Engineer: The target is the LytTR family transcriptional regulator DNA-binding domain-containing protein from Faecalicoccus pleomorphus, possibly a single domain of it: MRLYGHLRRYKKIVKKTYIIYYKDVYYVEFYDRHTYLYLKHKKYRTTYSLSYWKECLSFYDFGQSYKAFLVSYRHIADLTHDKKDILLTNGVSIPLSKKYKASFMKGYLHYLQCSQ

The starting binder is a 125-residue nanobody: QVQLQESGGGLVQAGGSLRLSCAASGRTSSIYAMGWFRQAPGKEREFVATINWRVGVTYYTDSVKGRFTISRDNAKNTVYLQMNSLKPDDTAVYYCAAITRALPPTDDEEDYGYWGQGTQVTVSS

The two are predicted to dock like this:
């Protein structure tokens, strides 16, 4: 599955046979030399880098929690383990490193103020 | 690494119930999720249900929703599949499978790194 052929459409992340909306993305991960988009129950491999997705998703309520992770604020259920982990609504737990914690928390608190 | 052993399969009449168990052994601390797949004769293996180990989030294929319930007992390293209102179409070999990496509750069998040998479930009409 490849997404890069359709990623130029504003507010849509697509490969030729699939349409992915930014609101449905739970997190982006660089793992084992590839970048993946994770939805509630599915994953998609993309040819675009984590840095590309960081720029592409910059206005869609994502934050970097770790060098290899971009996390959707929309899908956060809780901050656990004394704010060292991010629990998503689908049960995935993602690390929040010391390096990224301040900027992540600033963006997340801003998101919470603006959404409710 | 991780070894999985299913039990509880058997023959049951349509409308009946059956409970499958899958015990994990080995490096069980590496388990992030466990699930069930099934394969009917002449068909491809299909996803049934999965449960996240830490928080217990579940996901089911549509054809079993409301009839099947997946649960876990972390102390026993065991996952269960309670199958109610069984239909002849549920006849299959049922496989337990495990994910040893943090992933969403997934229906993609390629994400499951460890598999049991299967247990037969036969539903007579």
């Amino acid at each position: 599955m490849r997404l890069y052929g359709h990623l130029r459409r504003y507010k849509k992340i697509v490969k030729k046979t699939y349409i992915i909306y930014y609101k449905d993305v739970y997190y982006v991960e660089f793992y084992d030399r590839h970048t993946y988009l994770y939805l509630k129950h599915k994953k998609y491999r993309t040819t675009y880098s984590l840095s590309y997705w960081k720029e592409c998703l910059s206005f869609y309520d994502f934050g970097q929690s770790y060098k290899a992770f971009l996390v959707s604020y929309r899908h956060i259920a809780d901050l656990t383990h004394d704010k060292k982990d991010i629990l998503l609504t689908n049960g995935v737990s993602i690390p929040l490193s010391k390096k990224y914690k301040a900027s992540f928390m600033k963006g997340y608190l801003h998101y919470l103020q603006c959404s409710q | 690494q991780v070894q999985l052993q299913e039990s509880g399969g058997g023959l049951v009449q349509a409308g009946g119930s059956l409970r499958l168990s899958c015990a994990a052994s080995g490096r069980t601390s590496s388990i992030y999720a466990m699930g069930w797949f099934r394969q009917a004769p002449g068909k491809e293996r299909e996803f049934v249900a999965t449960i996240n180990w830490r928080v217990g989030v579940t996901y089911y294929t549509d054809s079993v929703k409301g009839r099947f319930t997946i649960s876990r007992d972390n102390a026993k390293n065991t996952v269960y599949l309670q199958m109610n209102s069984l239909k002849p179409d549920d006849t299959a070999v049922y496989y337990c499978a495990a994910i040893t990496r943090a992933l969403p509750p997934t229906d993609d069998e390629e994400d499951y790194g460890y598999w049991g040998q299967g247990t037969q479930v036969t539903v007579s009409s």

How does it sit?

Analyst: The structures and outcomes here are all computed predictions about the interface, not measurements. Numbering runs sequentially along each chain, without an antibody scheme.

In the binder's CDR2, N52, V55 and V57 gather around target G91, R54 hydrogen-bonds to target T80 and S93, and Y59 rests against target H41. In CDR3, L103, P104 and P105 together cover target Y38, H41, N90 and V92. Binder R101, D107 and D111 form salt bridges with target E29, K42 and K43, respectively.

Engineer: Take Y59H, which replaces the tyrosine against target H41. Is that candidate a downgrade from the parent, meaning the best design so far?

Analyst: Yes, a predicted downgrade. No reliable binding pose emerges. Histidine's smaller, more polar ring may cover H41 less well.

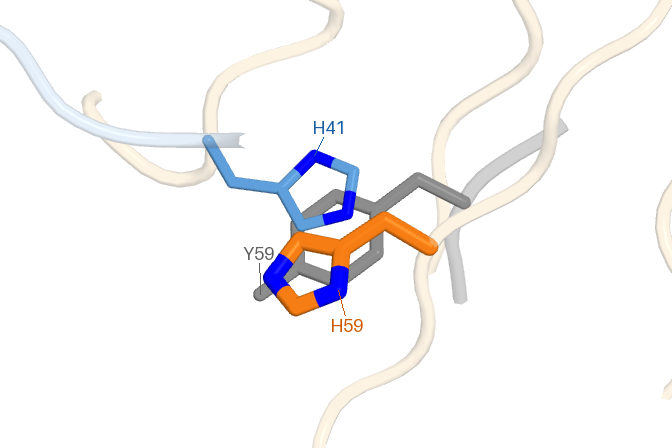
Y59H beside target H41, with the old side chain in gray, the new one in orange and the target in blue. Each close-up shows one of several predicted models, with close polar atoms joined by dashes; a bond that most other predictions lack is treated as absent in the text.

Engineer: Binder N52 hydrogen-bonds to the backbone of target G91. What does N52Y do to binding strength?

Analyst: Predicted strength falls sharply, and the binder's placement becomes uncertain. A long aromatic side chain probably cannot fit so close to the target backbone.

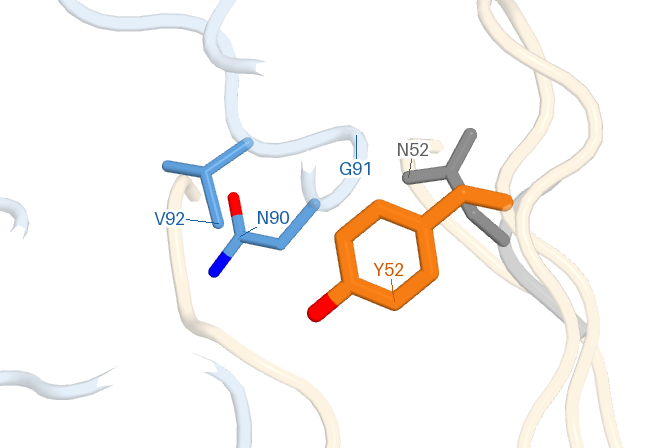
N52Y with target N90, G91 and V92.

Engineer: Binder A33, in CDR1, has no consistent contact with the target. Does binding go down after A33S?

Analyst: No, it is predicted to go up, and A33S joins the parent. Serine makes no consistent contact either, and binder R54 loses its hydrogen bond to target S93, so the contacts don't explain the gain.

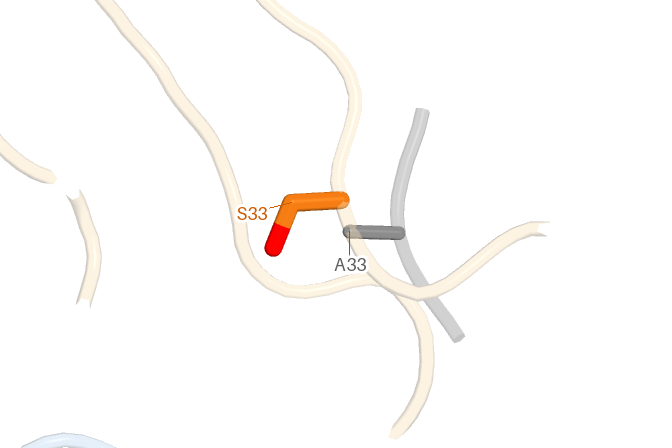
A33S, with no target residue near enough to draw.

Engineer: True or false: P104Y, replacing the proline against target Y38, H41 and V92, would favor binding.

Analyst: False; it is expected to disfavor binding strongly. There is no dependable pose. Proline is compact and restricts the backbone, so tyrosine may both crowd the site and loosen the loop.

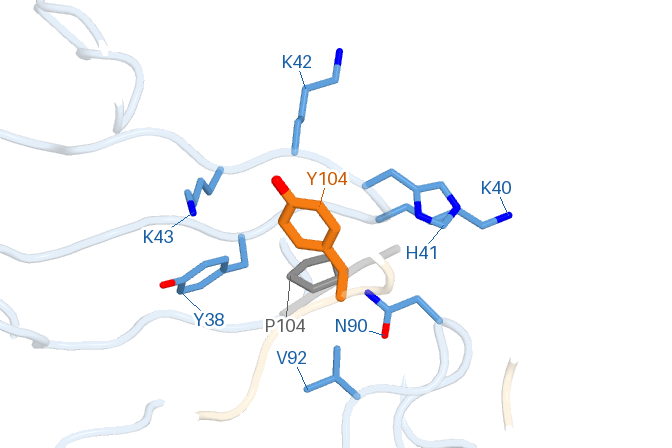
P104Y among target residues including Y38, H41 and V92.

Engineer: In the parent carrying S33, binder N52 lies against target G91 and hydrogen-bonds to its backbone. Is N52Y a downgrade here?

Analyst: Yes, a large predicted downgrade, again with no clear placement. The edit at binder position 33 apparently makes no room for the ring.

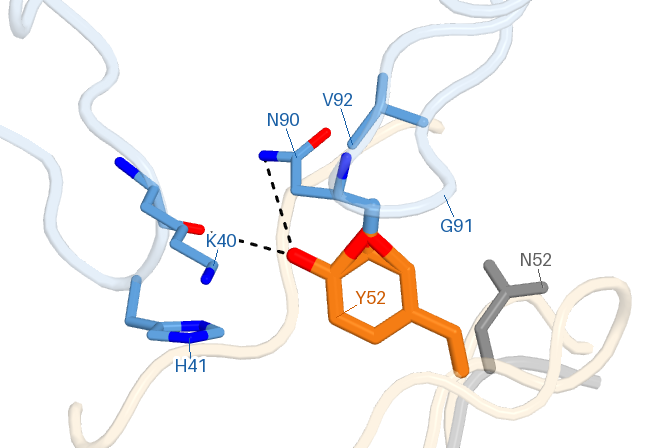
N52Y with target K40, H41, N90, G91 and V92.

Engineer: Binder V57 touches target N90 and G91. What is the impact of V57I?

Analyst: Computed binding strength decreases greatly. Isoleucine keeps the N90 contact but loses G91, and binder Y32 loses a hydrogen bond it makes to the G91 backbone in the parent. One extra carbon may be enough to push this stretch of target out of position.

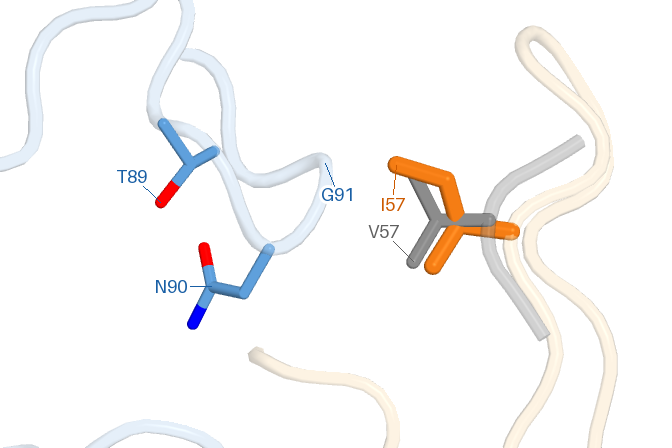
V57I beside target T89, N90 and G91.

Engineer: Binder P105 sits against target H41 and N90, with a backbone hydrogen bond to H41. Does binding drop with P105I?

Analyst: Yes, predicted binding drops steeply, leaving no trustworthy pose. Isoleucine is also nonpolar, but it lacks the ring that probably holds the backbone in place for that bond.

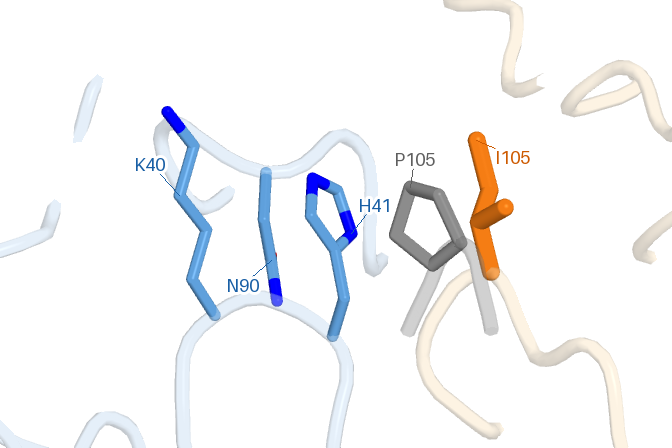
P105I with target K40, H41 and N90.

Engineer: True or false: Y59R, putting arginine where tyrosine meets target H41, would favor binding.

Analyst: False; modelled binding is far weaker, and the pose is unresolved. A flexible, positively charged chain seems a poor substitute for a broad ring against histidine.

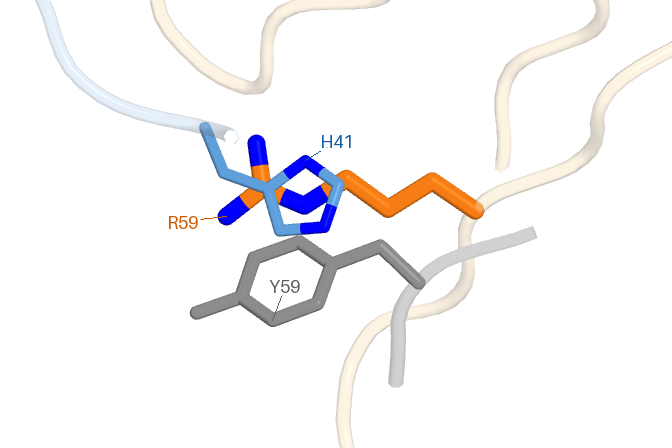
Y59R next to target H41.

Engineer: Y59D puts a negative charge at that same contact with target H41. Should it count as a downgrade?

Analyst: Yes, the prediction is much worse, with no reliable placement. Since both charges fare badly, losing the tyrosine's surface is the likelier cause.

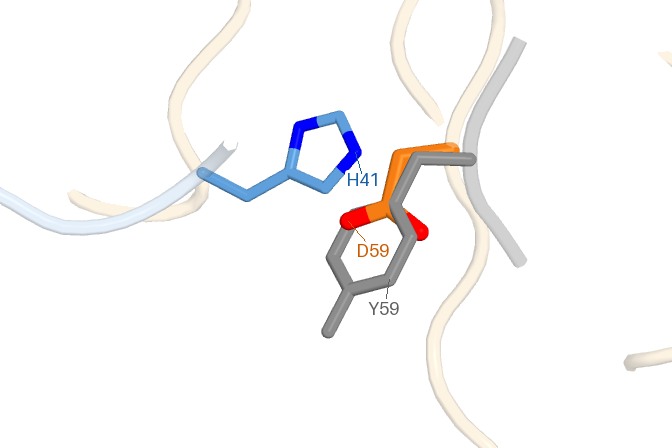
Y59D next to target H41.

Engineer: How does P105Q affect binding, with glutamine replacing the proline on target H41 and N90?

Analyst: Expected strength decreases sharply, and no new contacts can be assigned with confidence. Glutamine can form hydrogen bonds, but that presumably cannot make up for proline's shape and rigidity.

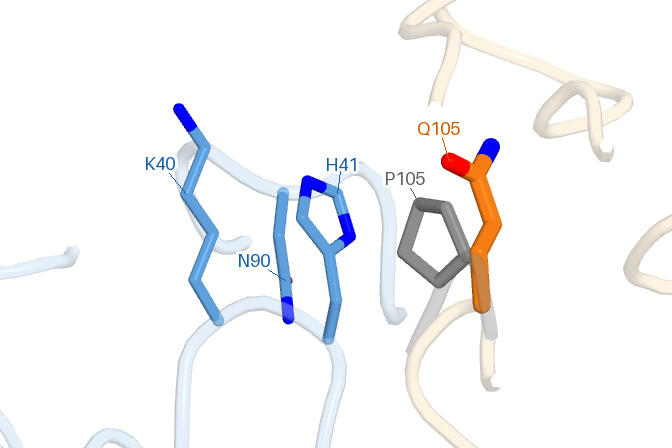
P105Q with target K40, H41 and N90.

Engineer: Binder L103 leans on target Y38. Does L103G lower binding?

Analyst: Yes, by a wide margin in the prediction, which gives no settled pose. Glycine removes the side chain covering Y38 and adds backbone flexibility, and either could contribute.

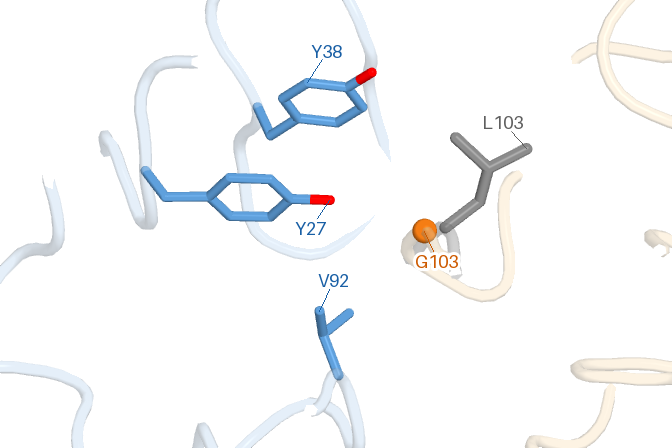
L103G with target Y27, Y38 and V92.

Engineer: Binder A102 only grazes target Y27 and S93. True or false: A102M would favor binding.

Analyst: True, as predicted, and the parent now carries A33S+A102M. Methionine reaches target F69, V92 and I94, a hydrophobic patch on the strands. Burying that patch likely outweighs the loss of binder Y32's hydrogen bonds to the backbones of target G91 and S93.

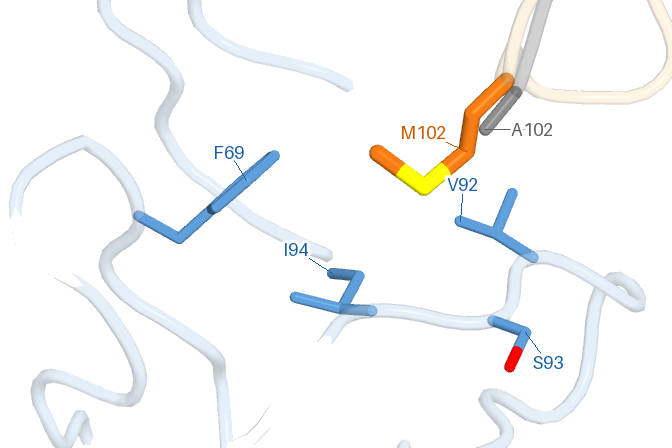
A102M with target F69, V92, S93 and I94.

Engineer: Binder G113, in CDR3, makes no lasting target contact. Is G113S a downgrade?

Analyst: No, it is predicted to be essentially a lateral move, and the parent keeps glycine. Serine doesn't engage the target either, which probably explains why so little changes.

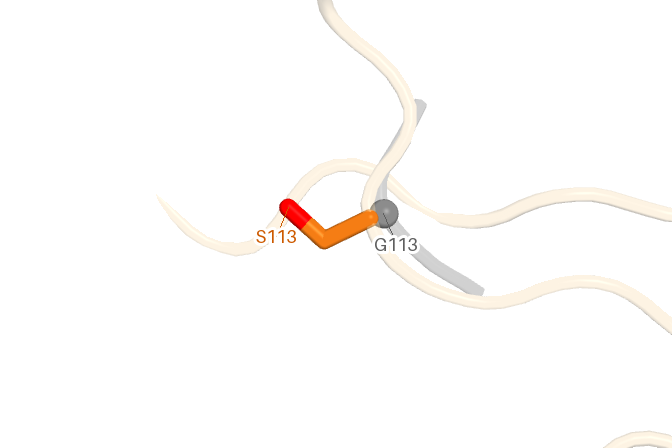
G113S, with no target residue close enough to show.

Engineer: What is the impact of M102W, replacing the methionine on target F69, V92 and I94?

Analyst: Modelled binding weakens greatly, with no convincing pose. Tryptophan is hydrophobic too, but its rigid double ring probably cannot follow a surface that a slender, flexible methionine fits.

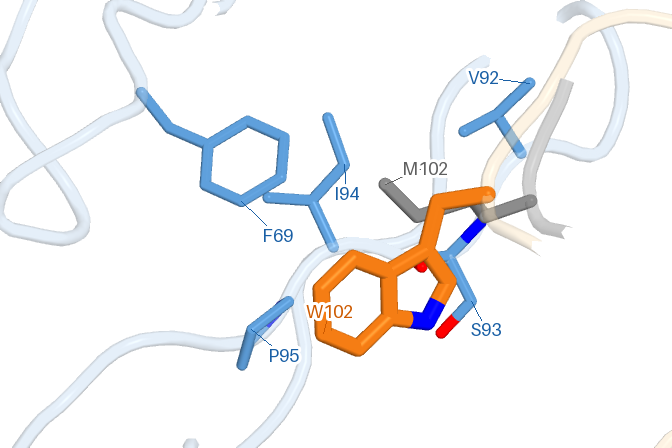
M102W among target residues including F69, V92 and I94.

Engineer: Binder R101 forms a salt bridge with target E29 and lies against target Y31. Does binding go down with R101Y?

Analyst: Yes, predicted binding goes down. Tyrosine keeps neither contact and merely brushes target K43. Losing the positive charge opposite E29 is a likely cause.

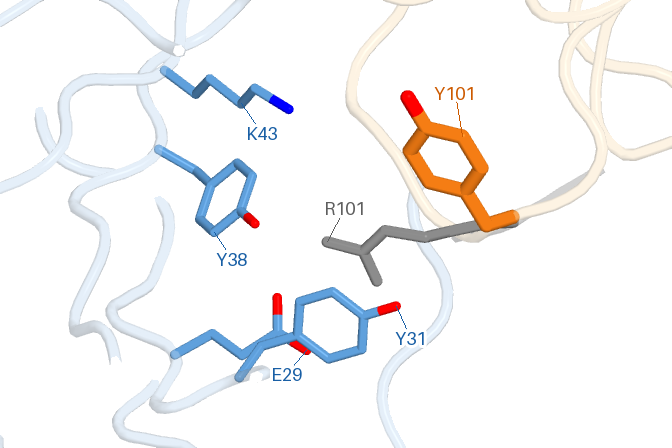
R101Y with target E29, Y31, Y38 and K43.

Engineer: True or false: N52I, replacing the asparagine that touches target G91 and hydrogen-bonds to its backbone, would favor binding.

Analyst: True; computed binding improves, and N52I enters the parent. Isoleucine gives up the hydrogen bond and only skims target N90 and G91. Elsewhere in the binder, Y32 regains its bond to the target S93 backbone, M102 adds contact with target Y27, and V55 leaves target L87. The benefit may therefore be indirect, through better seating of the neighboring loops. It also suggests that tyrosine's problem here is bulk more than the missing bond.

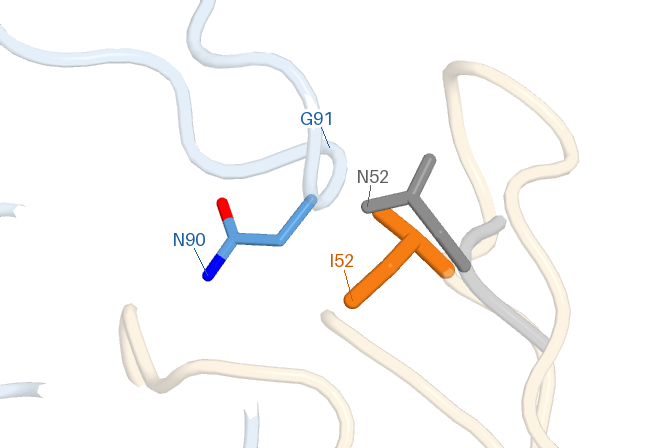
N52I beside target N90 and G91.

Engineer: Binder P105 still touches target H41 and N90 and keeps its backbone bond to H41. Is P105L a downgrade from this parent?

Analyst: Yes, a severe one in the prediction, with the binding position left uncertain. Leucine fares like isoleucine and glutamine, which points to a need for proline's geometry regardless of the replacement's polarity.

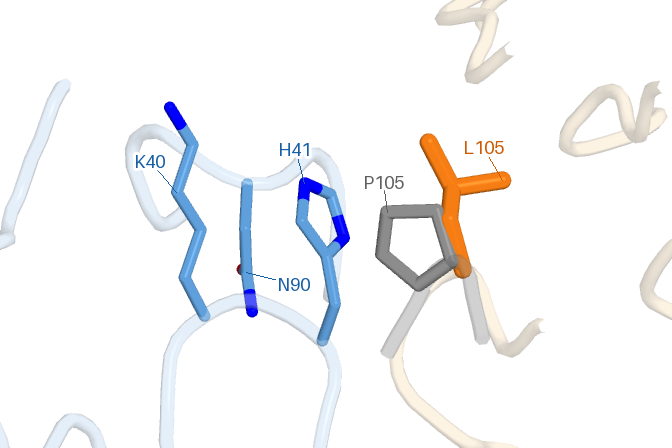
P105L with target K40, H41 and N90.

Engineer: What does Y59L do to binding strength, with leucine replacing the ring against target H41?

Analyst: Predicted strength decreases greatly. Leucine still touches H41, so the contacts alone don't explain the loss. Taken with histidine, arginine and aspartate, it suggests that tyrosine's broad aromatic face, or perhaps its hydroxyl, matters.

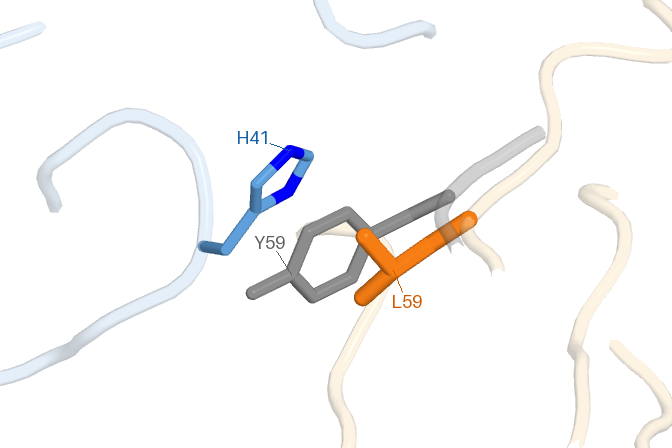
Y59L next to target H41.

Engineer: Which design is best overall?

Analyst: A33S+N52I+A102M is predicted to bind far better than the start, and its interface is modelled with confidence. Its sequence is: QVQLQESGGGLVQAGGSLRLSCAASGRTSSIYSMGWFRQAPGKEREFVATIIWRVGVTYYTDSVKGRFTISRDNAKNTVYLQMNSLKPDDTAVYYCAAITRMLPPTDDEEDYGYWGQGTQVTVSS

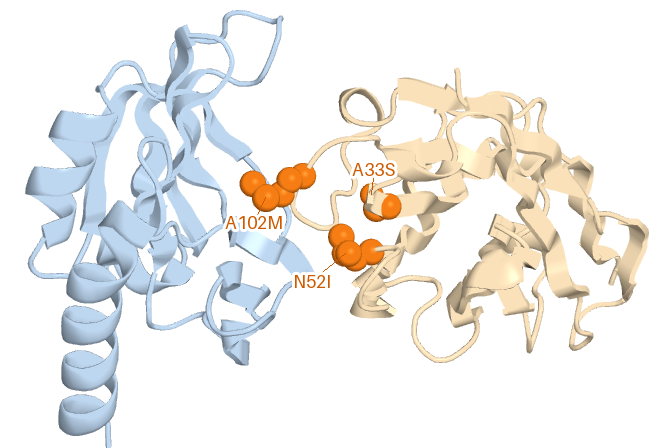
The whole final complex, with the target in pale blue, the binder in pale orange and the side chains of A33S+N52I+A102M as orange spheres.

Engineer: What does this target want from a binder?

Analyst: The predictions favor an interface carried largely by CDR3. At binder position 101 they favor arginine, which pairs with target E29 and, in the best design, both touches and hydrogen-bonds to target Y31. At 102 they favor a flexible hydrophobic side chain, with methionine spanning target Y27, F69, V92 and I94. Leucine at 103 covers target Y38. The prolines at 104 and 105 probably shape the loop, the first meeting target Y27, Y38 and V92 and the second target H41 and N90.

In CDR2, they favor isoleucine at 52 and valine at 57 beside target N90 and G91, and tyrosine at 59 against target H41. Serine at 33 in CDR1 is preferred for no evident contact reason. Binder Y32, V55, E110 and D111 also meet target S93, G91, Y10 and K43, respectively, though no candidate tests their importance.

The predictions argue against large aromatic rings at binder positions 52, 102 and 104, and against even the small step to isoleucine at 57. They also disfavor replacing either proline or Y59, stripping the side chain from L103, and trading R101's charge for tyrosine.